# Changing a nanobody against a MIP18 family-like protein

A lone tyrosine, set on a strand among aspartates and glutamates, marked the site on the target, a MIP18 family-like domain-containing protein from Balneolaceae. The binder was a nanobody of 116 residues. All structures and binding outcomes described here were computed by prediction, and none was measured.

Target sequence: MDSTPIDRRTIVRQLRDVIDPELGVNIVDLGLVYNILIGDDKVVLEYTVTTPGCPMRRYLQQEIEKALESIEEIDNYEAKIVWEPEWNVDMIKDDVEFFAHPPPQQRV

Starting nanobody: QLQLVESGGGLVQAGGSMRLSCAASGSVIIKAMGWHRQAPGKQRELVAAIRGDSTYYDDSVKGRFTISRDNTKNTVYLQMNSLKVEDTAVYYCARIRVRTGEPDYWGQGTQVTVSS

In silico complex, binder last:
Amino acid sequence: MDSTPIDRRTIVRQLRDVIDPELGVNIVDLGLVYNILIGDDKVVLEYTVTTPGCPMRRYLQQEIEKALESIEEIDNYEAKIVWEPEWNVDMIKDDVEFFAHPPPQQRV
Amino acid sequence: QLQLVESGGGLVQAGGSMRLSCAASGSVIIKAMGWHRQAPGKQRELVAAIRGDSTYYDDSVKGRFTISRDNTKNTVYLQMNSLKVEDTAVYYCARIRVRTGEPDYWGQGTQVTVSS
């Protein structure tokens, strides 16, 4: 099988171009990216929003999809919103912890 | 697993129009998809492809066929206008590997027959 492994850092770099429309900061620095689950030719991104009722959710989803579309190593992708843990402003001050395979856990 | 299902084929008179659909299973978005066709006695050939906003068309269909996608329905379309008898073939959709340009998952195919 002739495939180049997908580099998580490449995905994170592209996601830094995705700006949250409510706060004007990229979604990585805001702590909105919870997990990047990397398969052989597939990426599942788990992300959240700053406000559960955000009217710009569809816009953000589209911008995330554009970022994943631009990464040549990805053949299939899914960007899905998750609600656990609930986002809060303290996540902006801390680095977002990325897990390559398991979904985000409330406390591991 | 990824599954691709074509629909929309059938019989049409020359000069007519037809729209093919290719639905992909699950919630994943496939970045690059193509429509291929195989006429009797010929090899399967790429007719049109789409990756994001970029499209490709074989010269024999350029200006007559339009490929498009709807990610909310996880579906790729081929709008075929001004059909000719030589467009008669089994049409297949396929995922195209972005890095190699090679198809690696195929649908079952749908017959398009253009009568004079």

Residues are numbered sequentially along each chain, without an antibody numbering scheme. In the starting model, the binder's CDR1 loop lay against that tyrosine, Y77, with binder I29 and K31 making main-chain hydrogen bonds to target Y77 and D75, respectively. Binder arginines R69, R95 and R97 formed salt bridges with target E69, D41 and D75, in that order. Each step altered the best design so far, called the incumbent, and was judged against it.

1. V98H changed a CDR3 valine whose backbone hydrogen-bonded to target D75. The predicted outcome, with the starting design as the point of comparison, was a gain. The histidine kept that bond, packed against target E72 and E73, and hydrogen-bonded to the E72 backbone. A larger, polar side chain probably suited this acidic loop better, and the change was carried forward.

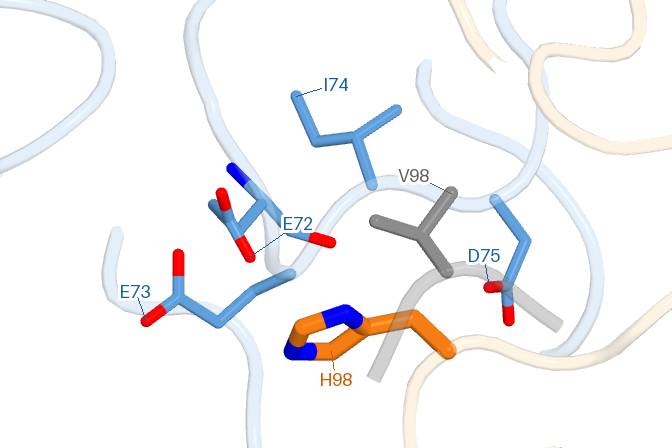
V98H beside target E72, E73, I74 and D75, with the old side chain in gray, the new one in orange and target residues in blue. These views use one predicted model apiece and draw its polar contacts as dashes; only those that persist from model to model count as bonds in the text.

2. R95E reversed the charge of a CDR3 arginine that had a salt bridge with target D41 and hydrogen bonds to the D41 backbone and N76. According to the prediction, it made the binder far worse at holding the target. The variant could not be placed reliably, plausibly because an attraction to D41 had become a repulsion.

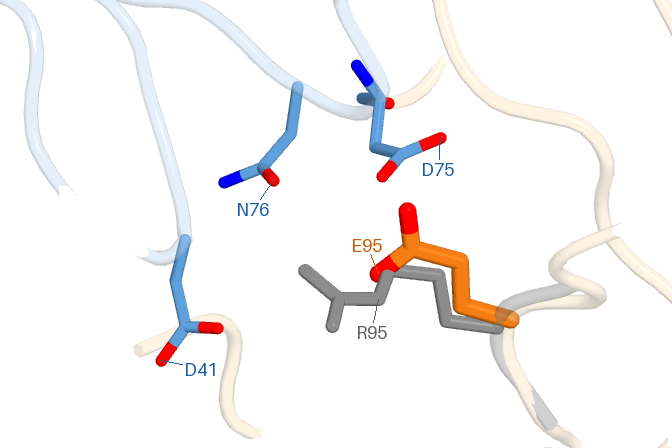
R95E laid onto the earlier design's pose, near target D41, D75 and N76.

3. I29Y enlarged the CDR1 isoleucine that rested on target Y77 and paired with its backbone. The predicted effect was that binding got much weaker. No dependable arrangement of the complex emerged. The bulky ring may have fitted poorly where the two main chains came together.

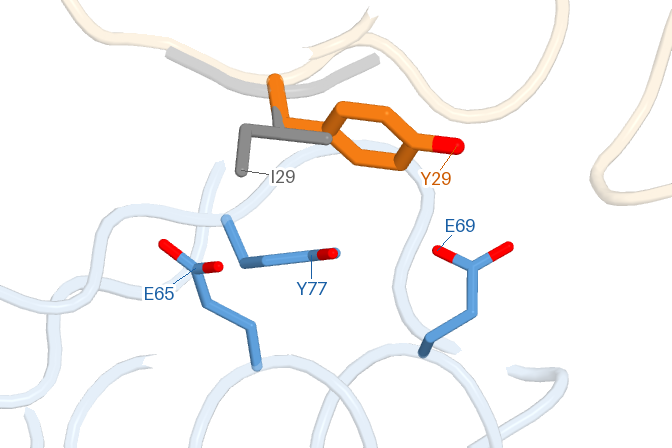
I29Y with target E65, E69 and Y77.

4. S27G+A32D+R95K altered CDR1 and CDR3 together. Binder S27 had hydrogen-bonded to target E78, A32 had no stable partner, and R95 had held target D41 and N76. The computed verdict: about the same binding, so the incumbent stayed. G27 only grazed target Y77 and E78, and D32 found no partner, but K95 formed salt bridges with target D41 and D75. Elsewhere, binder R51 lost its salt bridge with target E72, and binder D104 came near the like-charged target D75. Gains and losses may have cancelled.

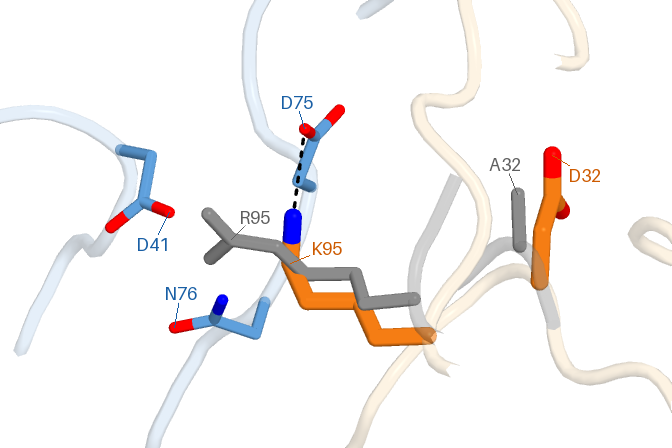
R95K and A32D with target D41, D75 and N76.

5. T100N replaced a CDR3 threonine that only brushed target D2. The variant was predicted to be a far worse binder than the incumbent. It had no trustworthy position on the target, a result that so faint an original contact did not explain.

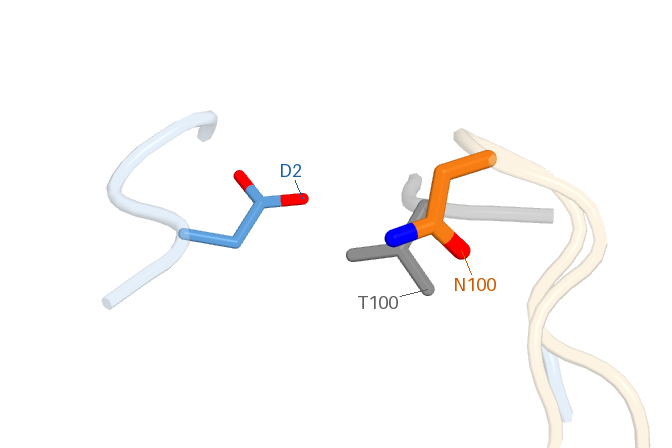
T100N laid onto the earlier design's pose, near target D2.

6. V28T swapped a methyl group for a hydroxyl on a CDR1 residue that leaned on target N76. The prediction flagged the variant as probably much tighter than the incumbent, whose place it took. The threonine still touched N76, and now packed against and hydrogen-bonded to target K42. Binder H98 gained packing on target D75, while binder K31 lost packing on target I74 and Y77. Threonine seemingly preserved valine's branched shape while offering the target lysine an oxygen.

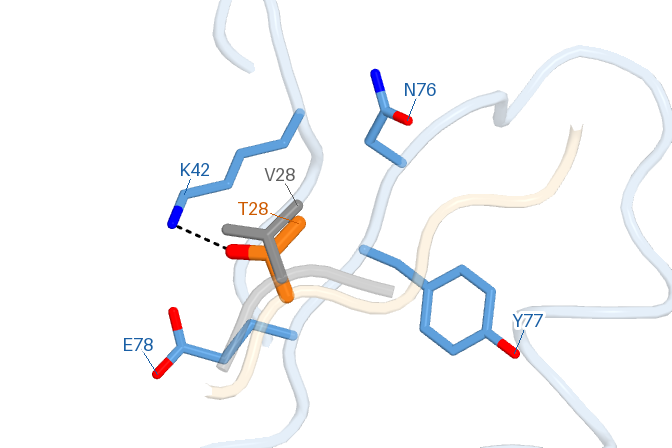
V28T with target K42, N76, Y77 and E78.

7. I29L put an isomer in place of the isoleucine that lay on target Y77 and bonded to its backbone. Compared with the incumbent, the predicted outcome was a large loss. Leucine kept those contacts and also reached target E65, although binder H98 lost its packing on target D75. These small differences hardly explained the loss; isoleucine's branching next to the backbone may have helped hold the loop extended.

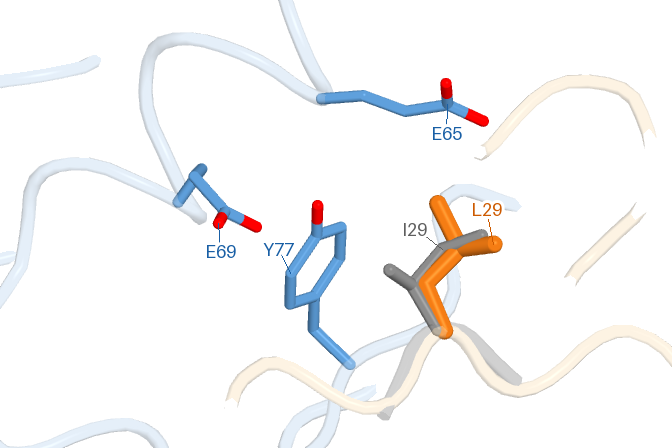
I29L with target E65, E69 and Y77.

8. D53T+R97N+E102R changed one CDR2 and two CDR3 residues, none in steady contact with the target in the incumbent. According to the prediction, the trio made the binder better at holding the target, and it was kept. The new residues also lacked lasting contacts. However, binder I29 gained packing on target E65, and binder K31 on target I74 and Y77. Binder D104 was no longer close to the like-charged target D41, and binder H98 lost its backbone bond to target D75. A more positive net charge may have suited the acidic site, but no single change could be credited.

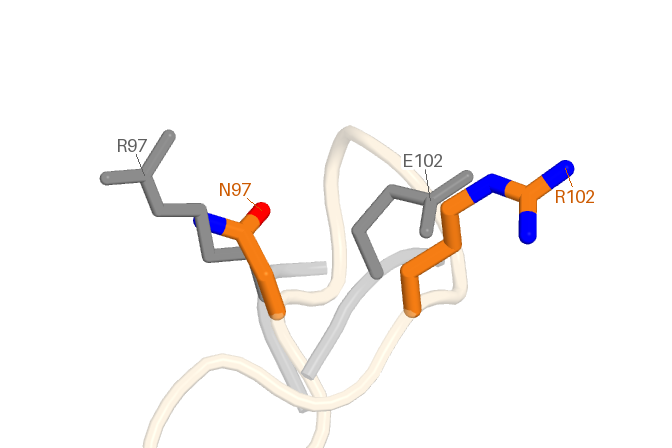
R97N and E102R, with no target residue near enough to be drawn.

9. T28V+I29V+N97R undid two earlier changes and shortened the isoleucine. Binder T28 had engaged target K42 and N76, I29 had touched target E65 and Y77, and N97 had no regular partner. The expected effect was that binding became much weaker. No reliable bound arrangement was found. Loss of the hydroxyl gained in step 6 was a plausible contributor, though the three effects could not be separated.

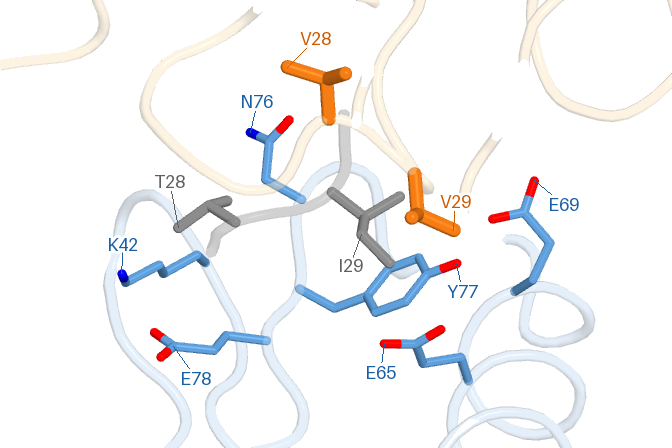
I29V and T28V laid onto the earlier design's pose, near target K42, E65, E69, N76, Y77 and E78.

10. G52S+T53D+H98V gave a CDR2 glycine a side chain and restored two starting residues. Binder G52 had skimmed target E69, T53 had no persistent contact, and H98 had rested against target D75. The modelled result: a far worse binder. Its placement on the target was uncertain. Both reversions undid changes from favorable steps, so the serine could not be singled out.

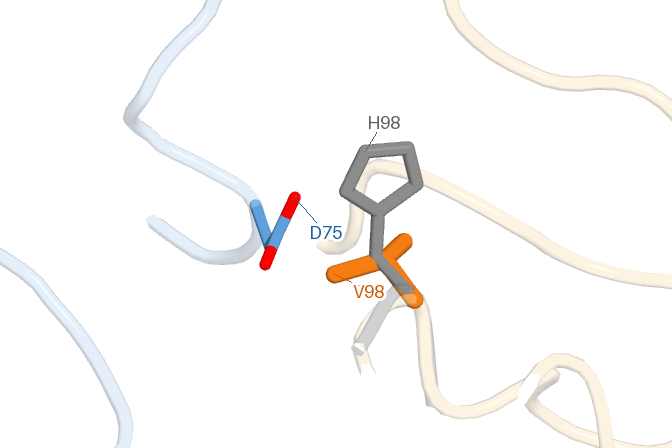
H98V laid onto the earlier design's pose, near target D75.

11. T28Y+I29Y placed adjacent rings in CDR1, where the threonine had contacted target K42 and N76 and the isoleucine target E65 and Y77. This variant was expected to bind the target far less well than the incumbent. The prediction settled on no convincing complex. I29Y had already been costly alone, so the separate effect of T28Y remained unknown.

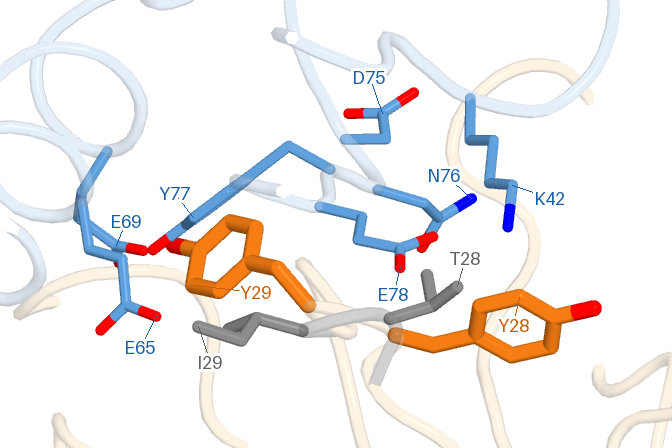
I29Y and T28Y laid onto the earlier design's pose, near target residues including K42, E65, N76 and Y77.

12. A32E+M33R introduced opposite charges at two CDR1 positions that had no stable contact with the target. In the prediction, the variant came out as probably tighter than the incumbent, and the pair was carried forward. Neither new residue engaged the target steadily, and packing was lost between binder K31 and target I74 and Y77, and between binder H98 and target D75. The contacts did not account for the gain.

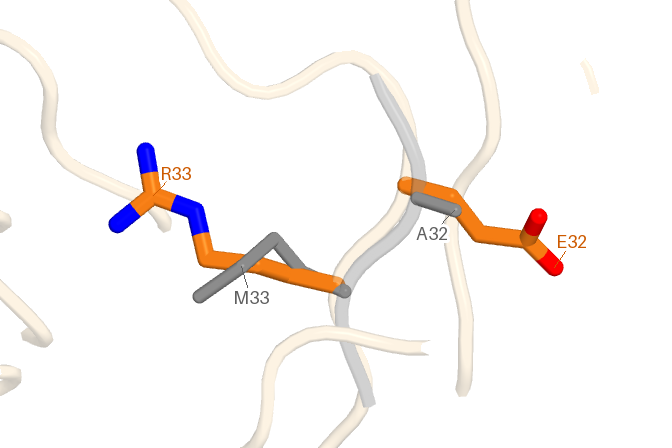
A32E and M33R, with no target residue close enough to appear.

13. G52K put a long, positive side chain on the CDR2 glycine that scarcely met target E69. Relative to the incumbent, the computed outcome was a large loss. Yet the lysine packed against target E72 and D75, hydrogen-bonded to the E72 backbone and formed a salt bridge with D75. Attractive contacts were evidently not enough. The loop may have needed glycine's flexibility, or the lysine may have competed with binder R51 for the same partners.

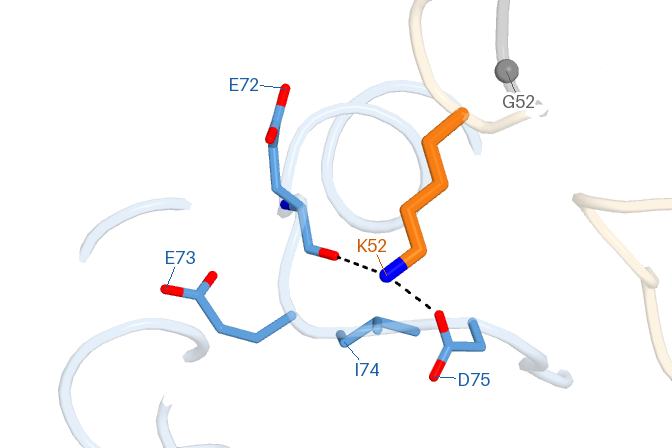
G52K, with the old binder laid onto the new pose, near target E72, E73, I74 and D75.

14. S27F+T28K+K31Y rebuilt much of CDR1. Binder S27 had touched target E78, and T28 target K42 and N76. Binder K31 had hydrogen-bonded to the backbones of target E69, I71, I74 and D75, and packed against E69 and D75. The prediction was that the binder became far worse at holding the target. No credible docking resulted. Tyrosine probably could not replace an ammonium group among backbone oxygens, and K28 may have repelled target K42, but neither change was tested alone.

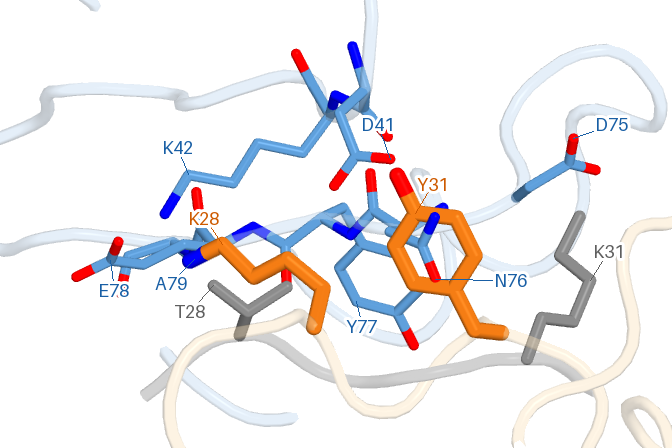
K31Y and T28K laid onto the earlier design's pose, near target residues including K42, D75, N76 and Y77.

15. I29L+R99I altered the isoleucine lying against target E65 and Y77, along with a CDR3 arginine that touched target S3. The predicted effect was a sharp weakening of binding. The variant's position on the target was left in doubt. Leucine had been unfavorable by itself in step 7, so this step said little about binder R99.

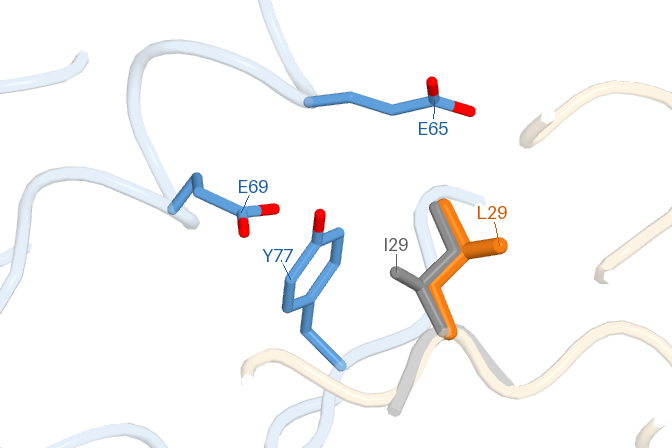
I29L with target E65, E69 and Y77.

16. R51H shortened a CDR2 arginine that formed salt bridges with target E72 and D75 and hydrogen-bonded to the E72 backbone. The prediction flagged the variant as probably much looser than the incumbent. The histidine held no lasting contact, and binder R99 left target S3. Binder S27 gained a hydrogen bond to target E78, and binder K31 regained packing on target I74 and Y77, without making up the loss. Histidine presumably lacked the reach and charge to span the two carboxylates.

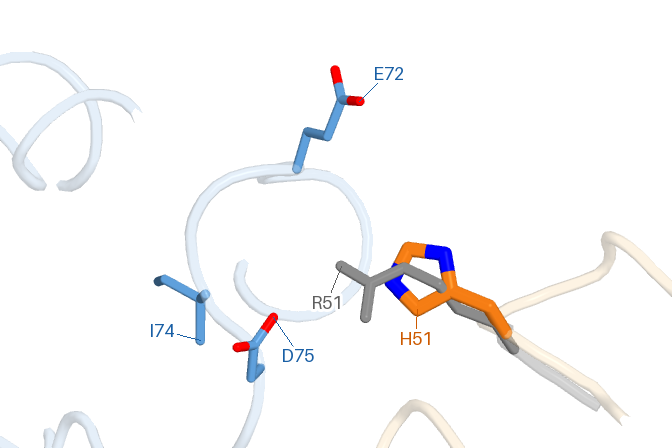
R51H with target E72, I74 and D75.

17. R95Y substituted a neutral ring for the arginine paired with target D41. The variant was modelled as a much poorer binder than the incumbent. The tyrosine found no steady partner, and binder T28 lost its packing on target N76. Binder S27 gained a hydrogen bond to target E78, while target Y77 gained packing from binder K31 and a hydrogen bond from binder N71. Together with steps 2 and 4, this suggested that positive charge was what mattered at binder position 95.

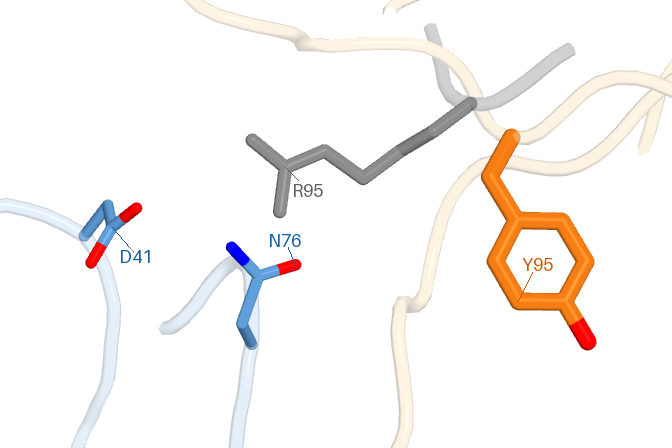
R95Y with target D41 and N76.

18. I29Y was made again, now in an incumbent whose isoleucine packed against target E65 and Y77 and paired with the Y77 backbone. Against that incumbent, the predicted outcome was a large loss. The tyrosine retained these contacts, but binder T28 lost packing on target N76, and binder R99 on target S3. The ring may have been accommodated at the expense of the fit elsewhere.

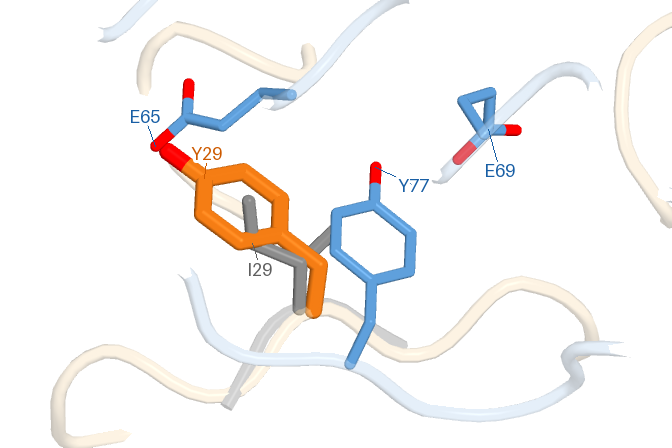
I29Y with target E65, E69 and Y77.

The best design overall was the one from step 12, carrying V28T+A32E+M33R+D53T+R97N+V98H+E102R. It was predicted to bind far better than the starting nanobody, and its interface was modelled with confidence.

Final nanobody: QLQLVESGGGLVQAGGSMRLSCAASGSTIIKERGWHRQAPGKQRELVAAIRGTSTYYDDSVKGRFTISRDNTKNTVYLQMNSLKVEDTAVYYCARINHRTGRPDYWGQGTQVTVSS

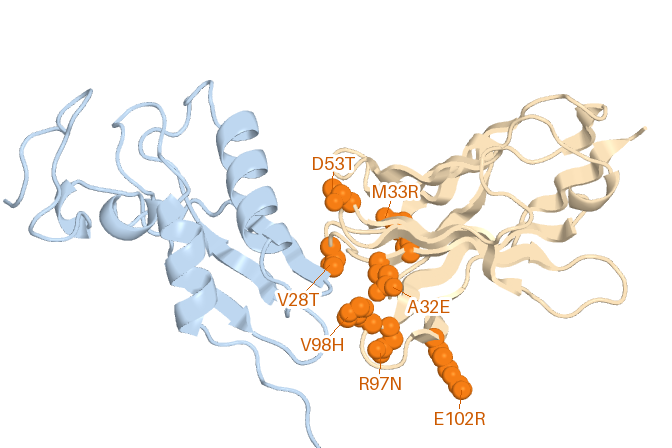
The whole final complex, with the target in pale blue, the binder in pale orange and the side chains that differ from the start as orange spheres.

The predictions favored a binder that laid CDR1 along the target's backbone from D75 to Y77. Binder position 28 did best with threonine, a small branched residue able to hydrogen-bond to target K42. Position 29 favored isoleucine against target E65 and Y77, and even leucine was a poor substitute. Binder K31 tied into the backbone of target E69, I71, I74 and D75, although its importance was inferred mainly from those contacts.

Around this core, the predictions favored long, positive side chains facing particular acids: binder R51 for target E72 and D75, and binder R95, or possibly lysine, for target D41. The binder's framework R69 paired with target E69 but was never varied. Histidine was preferred to valine at binder position 98, despite having no steady contact in the final model, and the changes from steps 8 and 12 were supported only as groups.

The predictions argued against leucine or tyrosine at binder position 29, loss of the positive charge at 51 or 95, lysine in place of G52, and asparagine in place of T100. Even on so acidic a target, a new salt bridge was no guarantee of tighter predicted binding.